Side-chain edits in a minibinder against Avd

The target is Avd, a bacterial diversity-generating retroelement protein.

Target sequence: MEVRMDERKQSPIFARTSDFIIWLLDHTEKFPKSERFRMGKRIEDSVFSFYELLIEATRSTKRKRQLLIQADVELEKLRLYVRMSQQRRLTSLPQYRFAAGVLIEIGKLLGGWLKTVPEI

Starting binder sequence: MSEELADAFYAVEALLREAGASPGSPEPEEFVPTPDEARAVRIVLEDPTDDGAWARRGARLRAIIIADQNPNHGRAQAVAGYVLRELDEHERRQ

In silico complex, binder last:
């Protein structure tokens, strides 16, 4: 007996990423208008792509490892963009430390998931 | 991005944010958008540019997350459900 929606909601990586996305969207929405559809959009594109890759990985056996590796690349881009937002003073230092910490945690969860997938 | 699409996207985002912030009781709810809310959703749905596709992608993902985080909350389910139904209907017409 499998319940796909319940499994997704119970997975730590999905829970942490979902909470982070909500925080991040609320954060980037508060960027100055000149940055909202520049740096803000860049951050949002990256986190959306990351979440979509995780979803696709739950639905693919054949491409699962490939999708998780792509998710890891997207996570690195997200770390870069979040650091840039702090450097451009769009994100305060406390906000940056929070976001960076969450991204480290997500990265550990992703690495753990990747270890469960055969390399073949 | 056009100013009209940007304003509409922000309005849809605000609708979803409020539904997550005040998700309601376990009692099922119906959501009837105001004329302004319905217009914002329509603008996001009907924009044919790459920016419109981006806005629909963002609205969909936020609606999914709000619904998932609030499974027993009537307002969150009603508002997210409205946005997801509109997006699904738009995709069927493509």
């Amino acid at each position: 007996m499998e319940v796909r929606m319940d499994e997704r909601k119970q997975s730590p990586i999905f829970a942490r990423t979902s909470d982070f996305i909500i925080w991040l969207l609320d954060h980037t929405e508060k960027f100055p208008k000149s940055e909202r559809f520049r740096m803000g959009k860049r951050i949002e594109d990256s986190v959306f792509s990351f979440y979509e890759l995780l979803i696709e990985a739950t639905r693919s056996t054949k491409r699962k490892r490939q999708l998780l590796i792509q998710a890891d690349v997207e996570l690195e881009k997200l770390r870069l963009y979040v650091r840039m937002s702090q450097q451009r003073r769009l994100t305060s230092l406390p906000q940056y430390r929070f976001a960076a910490g969450v991204l480290i945690e997500i990265g550990k969860l992703l690495g753990g998931w990747l270890k469960t997938v055969p390399e073949i | 991005m056009s100013e009209e699409l940007a304003d509409a996207f922000y309005a849809v985002e605000a609708l979803l944010r409020e539904a997550g912030a005040s998700p309601g009781s376990p009692e099922p709810e119906e959501f009837v958008p105001t004329p302004d809310e319905a217009r914002a959703v329509r603008i996001v749905l009907e924009d044919p540019t790459d920016d419109g596709a981006w806005a629909r992608r963002g609205a969909r993902l936020r609606a999914i997350i709000i619904a998932d985080q609030n499974p027993n909350h009537g307002r969150a389910q009603a508002v997210a459900g409205y946005v997801l139904r509109e997006l699904d209907e738009h995709e069927r017409r493509q």

All structures and binding changes here come from a computational model, and none is measured.

Mutant 1. Following R62M, the target is predicted to be bound about as well as by the starting design, which remains the incumbent, the best design so far. On the binder's third helix, R62 lies against target L25 and forms a salt bridge with target D26. Methionine keeps the nonpolar contact and gives up the charge pair, while a few contacts shift elsewhere. This particular salt bridge appears dispensable.

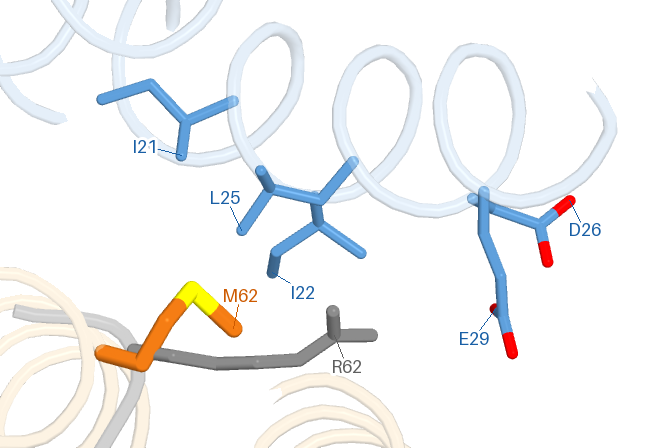
R62M beside target I21, I22, L25, D26 and E29, with the old side chain in gray, the new one in orange and target residues in blue. Only one of the repeated predictions is pictured each time, with dashes for its possible hydrogen bonds; only those that persist from model to model count as bonds in the text.

Mutant 2. If M1I is tested, it is expected to come out level with the incumbent. The binder's first residue sits in a loop and rests on target F37, itself a loop residue. Isoleucine does the same, so either hydrophobic side chain seems adequate to cover the ring. The edit is not kept.

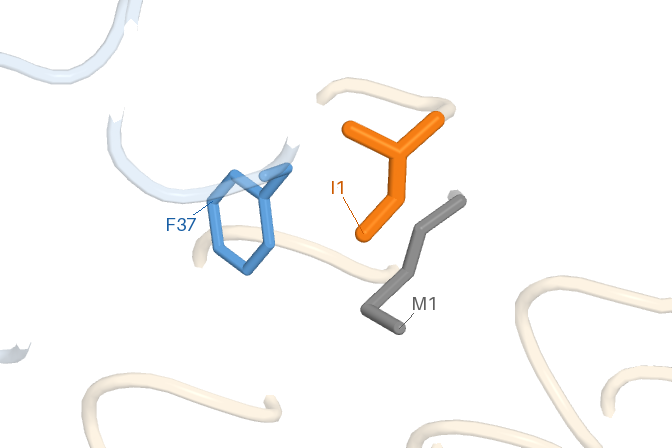
M1I beside target F37.

Mutant 3. The model says W54H greatly strengthens the interface. On the third helix, tryptophan lies against target F37, K41 and E44 and hydrogen bonds to target D45. Histidine leaves F37, fits against target K41, E44, D45 and F48, and hydrogen bonds to both acids. Binder D51 also gains a salt bridge with target K41. A smaller ring with two polar nitrogens plausibly suits this charged patch better than a bulky indole. This mutant becomes the incumbent.

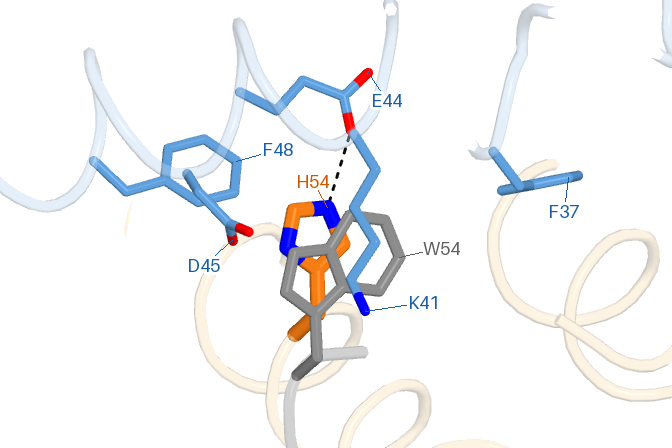
W54H among target F37, K41, E44, D45 and F48.

Mutant 4. For R57D, the prediction is a large loss of affinity. Binder R57, a turn along from H54, forms salt bridges with target D45 and E52, hydrogen bonds to target S49 and leans on target F48. With aspartate, the model cannot place the binder reliably, so there are no new contacts to read. A short, negative side chain between two acids probably replaces attraction with repulsion. R57 stays.

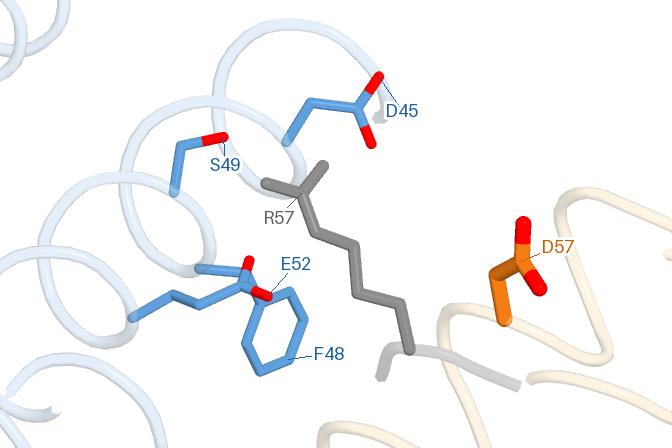
R57D with target D45, F48, S49 and E52.

Mutant 5. In terms of predicted binding, E3Y is neither a gain nor a loss. On the binder's first helix, E3 both touches target K33 and pairs with its charge. Tyrosine preserves the touch without the salt bridge. Charge pairs exposed to water often contribute little, which may be the case here. The incumbent is unchanged.

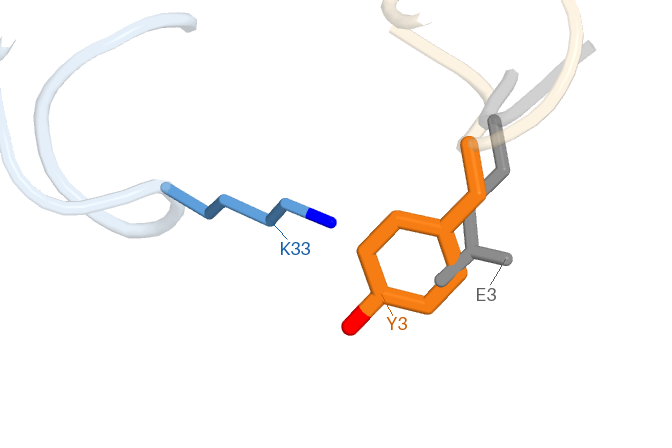
E3Y beside target K33.

Mutant 6. Following D68I, the target is predicted to be bound far more weakly than by the incumbent. Binder D68, late in the third helix, forms a salt bridge with target R8, whereas isoleucine finds no lasting partner. Unlike the pairs given up at binder positions 3 and 62, this one seems important, so each salt bridge has to be judged in its own setting. The edit is dropped.

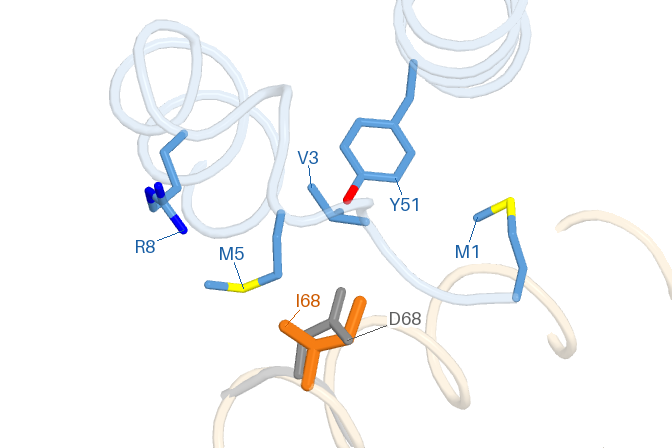
D68I with target M1, V3, M5, R8 and Y51.

Mutant 7. If R57Y is tested, it is expected to fall far behind the incumbent. The model settles on no trustworthy arrangement of the complex. Tyrosine could in principle stack on target F48 and offer a hydrogen bond, but it has no positive charge for target D45 and E52. Bulk alone is apparently no substitute for arginine, which is retained.

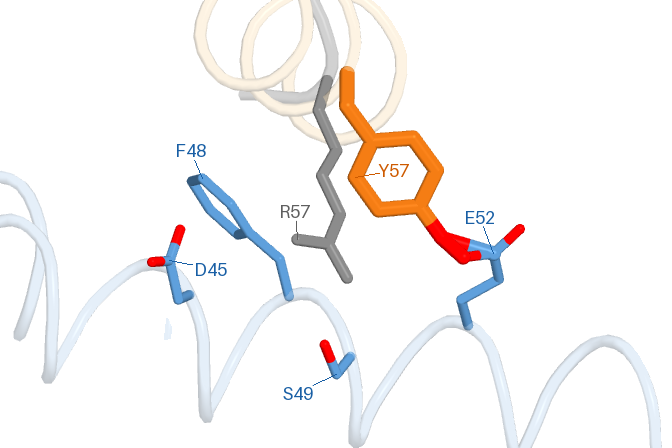
R57Y with target D45, F48, S49 and E52.

Mutant 8. The model says R17V greatly weakens the interface. In the incumbent, R17 reaches from the first helix to form salt bridges with target D26 and E29. Valine only grazes target I22. Among other shifts, binder R62 also loses its bridge to D26, so that acid is deprived of both partners. The likely cause is the loss of a long, positive side chain facing an acidic patch. The incumbent stands.

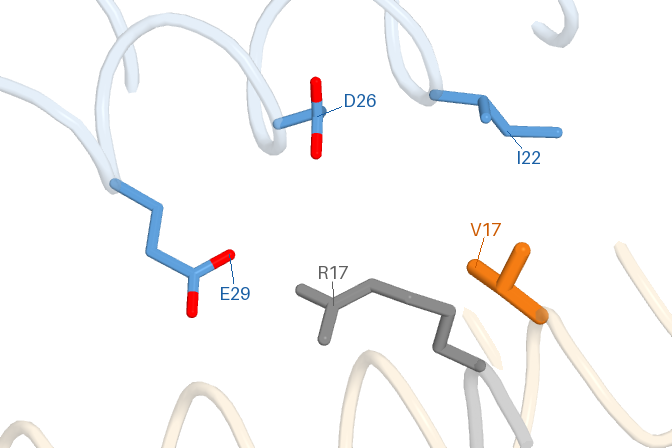
R17V near target I22, D26 and E29.

Mutant 9. For I65R, predicted affinity drops steeply. Binder I65, on the third helix, nestles against target S18, I21 and I22, a mostly nonpolar surface. The arginine mutant yields no dependable model of the complex. Presumably a long, charged group is hard to fit here and costly to withdraw from water. Isoleucine is kept.

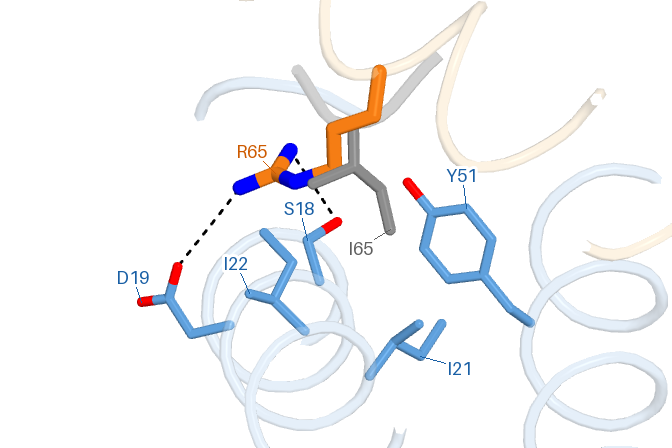
I65R among target S18, D19, I21, I22 and Y51.

Mutant 10. In terms of predicted binding, E13K is a large step backward. On the first helix, E13 only brushes target L25. Lysine gains a salt bridge with target E29, which looks attractive, but binder Y10 loses its contacts with target R36 and F37. Disturbing that neighbor may outweigh the new pair, although the contacts do not fully explain so large a loss. The edit is discarded.

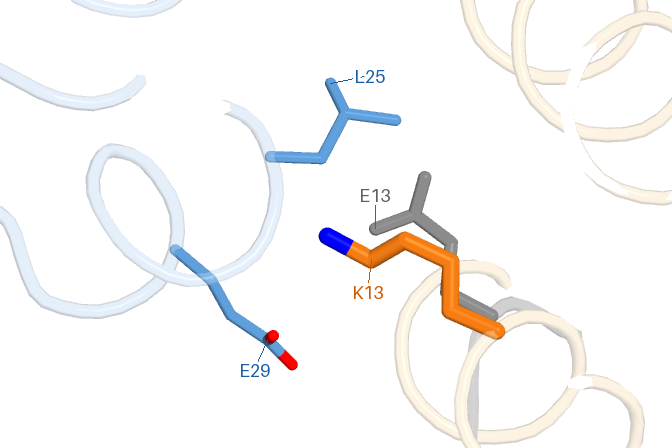
E13K beside target L25 and E29.

Mutant 11. Following L61I, the target is predicted to be bound better than by the incumbent. In the middle of the third helix, leucine lies against target F48 and Y51. Isoleucine holds both rings and also reaches target I21 and E52. The two side chains are isomers, so the gain probably comes from shape, with branching nearer the backbone fitting this surface more closely. The new incumbent carries W54H+L61I.

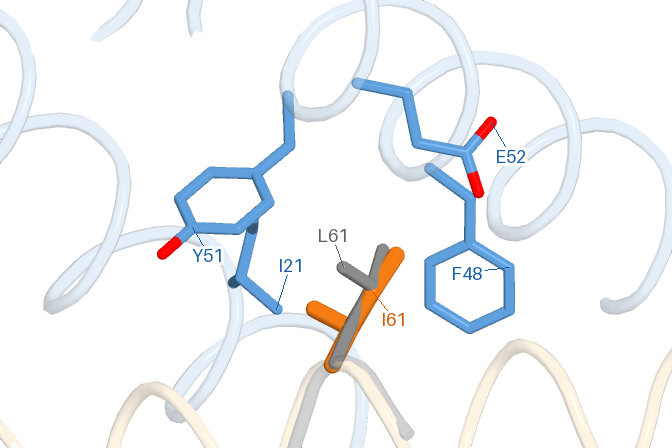
L61I among target I21, F48, Y51 and E52.

Mutant 12. If D50Y is tested, it is expected to finish about even with the incumbent. Binder D50, early in the third helix, makes only glancing contact with target K41, and tyrosine makes no persistent contact at all. The position seems too peripheral for a large ring to add anything. D50 remains.

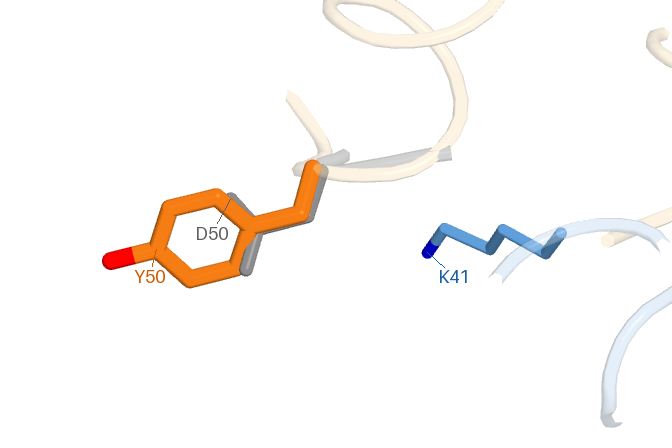
D50Y near target K41.

Mutant 13. According to the model, R57M severely weakens the interface. Methionine resembles the flexible, nonpolar stem of arginine, but it cannot reproduce the salt bridges to target D45 and E52 or donate a hydrogen bond to target S49. No reliable placement of the binder emerges. This points to arginine's charged tip as the part that matters, and the edit is rejected.

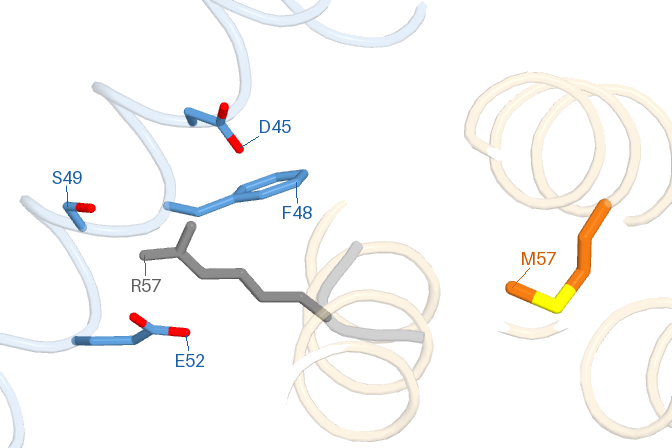
R57M laid onto the incumbent's pose, with target D45, F48, S49 and E52.

Mutant 14. For I65S, the computed result is a large loss of affinity. Serine hydrogen bonds to target S18 and touches target Y51, but abandons the contacts that isoleucine makes with target I21 and I22. Binder I61 also slips off I21, and binder R17 loses its bridge to target E29. Taken with I65R, this suggests that the site needs nonpolar coverage, for which a hydrogen bond is poor compensation. I65 stays.

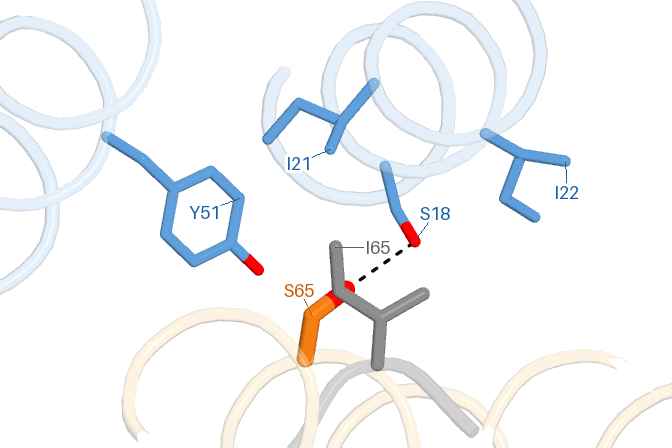
I65S among target S18, I21, I22 and Y51.

Mutant 15. In terms of modelled binding, R57Q is a major setback. Glutamine still lies against target F48 and E52 and hydrogen bonds to the latter, but both salt bridges and the bond to target S49 are gone. Because the packing survives, this is the clearest sign that the position depends on arginine's charge and polar reach. The incumbent holds.

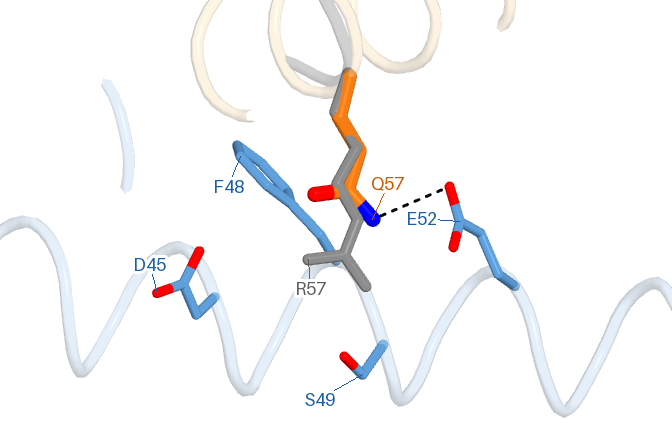
R57Q with target D45, F48, S49 and E52.

Mutant 16. Following R17Y, the target is expected to be held much less tightly. The salt bridges to target D26 and E29 give way to a faint contact with D26, and farther off binder D51 loses its bridge to target K41. A large neutral residue fails here as a small one does, which argues that charge is the missing ingredient. R17 is retained.

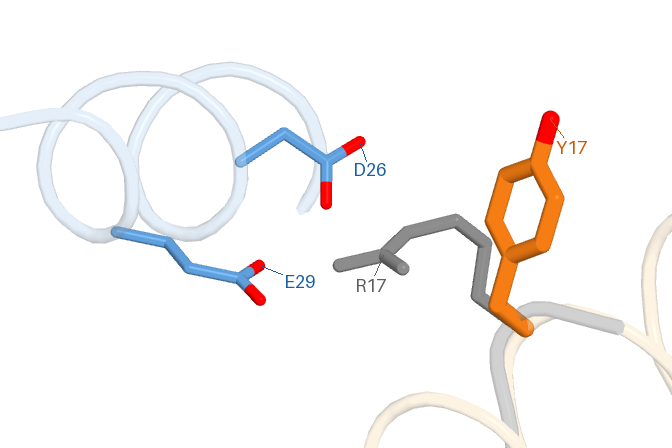
R17Y beside target D26 and E29.

Mutant 17. If E13I is tested, it is predicted to come out ahead of the incumbent. Binder E13 sits close to the like charge of target E29. Isoleucine removes that opposition and settles against target L25. Along the first helix, binder F9 now meets L25 too, binder Y10 hydrogen bonds to target T28, and binder E3 rests against target K33. Binder R62 loses its bridge to target D26. Since lysine also removes the negative charge yet fares badly, the nonpolar fit probably matters beyond any relief of repulsion. The incumbent now carries W54H+L61I+E13I.

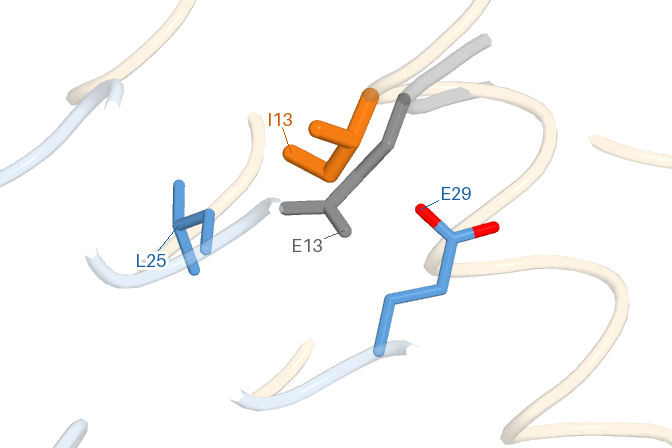
E13I beside target L25 and E29.

Mutant 18. The model says Q69T weakens the interface. At the far end of the third helix, Q69 hydrogen bonds to target D19, while threonine keeps no consistent contact with the target. Threonine is also polar, but is probably too short to span the gap. The edit is not carried forward.

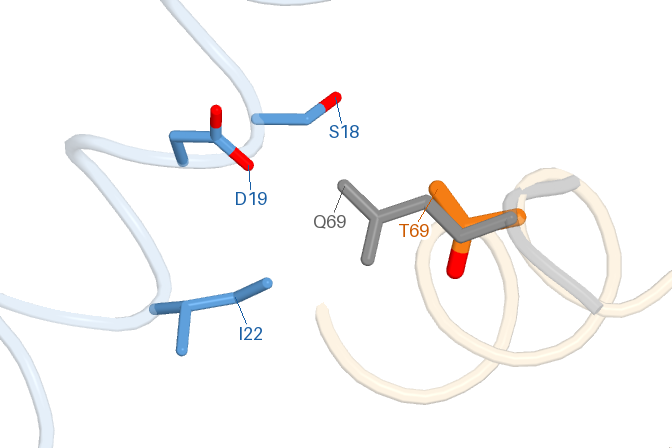
Q69T near target S18, D19 and I22.

Mutant 19. For R62L, predicted affinity is about unchanged. In this incumbent, R62 has no salt bridge and simply lies against target I22 and L25. Leucine keeps only L25, and contacts from binder F9 to target L25 and from binder I61 to target I21 lapse without evident cost. As with methionine, modest nonpolar contact seems to be enough here. The incumbent stays.

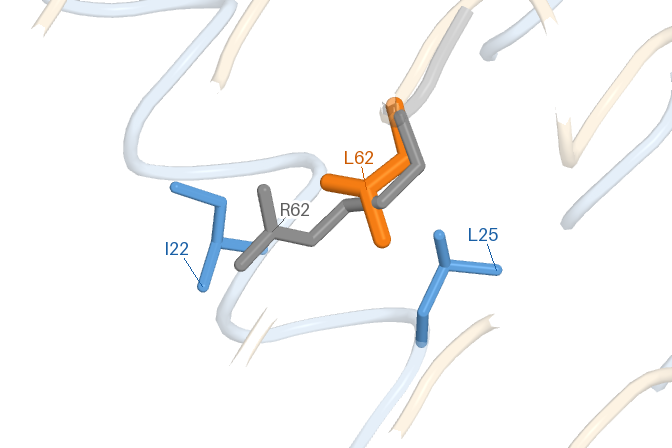
R62L beside target I22 and L25.

The best design overall is mutant 17, E13I+W54H+L61I. It is predicted to bind far better than the starting design, and its interface is modelled with confidence.

Final binder sequence: MSEELADAFYAVIALLREAGASPGSPEPEEFVPTPDEARAVRIVLEDPTDDGAHARRGARIRAIIIADQNPNHGRAQAVAGYVLRELDEHERRQ

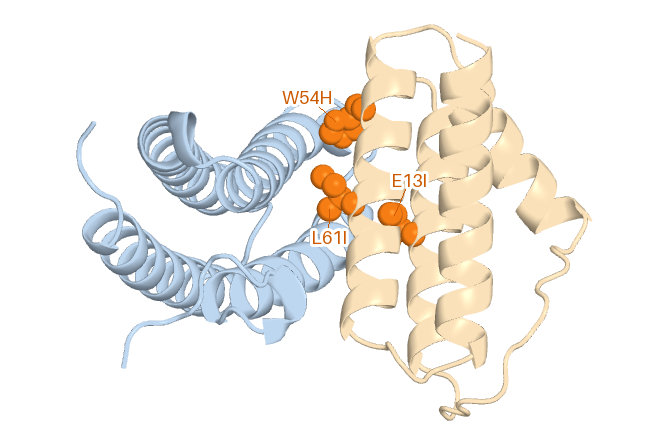
The whole final complex, with the target in pale blue, the binder in pale orange and the side chains changed by E13I+W54H+L61I as orange spheres.

The predictions favor a binder that covers Avd's nonpolar surface with branched hydrophobic side chains and answers the surrounding charges. Isoleucine is the best of the residues tried at three binder positions: 61, against target I21, F48 and Y51; 65, against target I21 and I22; and 13, against target L25. Around these, the model favors arginine at binder 57 for target D45 and E52, arginine at 17 for the acidic patch at target D26, and aspartate at 68 for target R8. It also prefers compact, polar histidine at binder 54 for target E44 and D45, and the reach of glutamine at 69 for target D19. Binder Y10 touches target T28, E29, R36 and E44, but no mutant tests its contribution directly.

The predictions disfavor removing the charge at binder 17, 57 or 68, placing a polar or charged residue at 65, shortening 69, or putting lysine at 13 even though it makes a salt bridge. Binder positions 1, 3, 50 and 62 tolerate the replacements tried, with no predicted gain.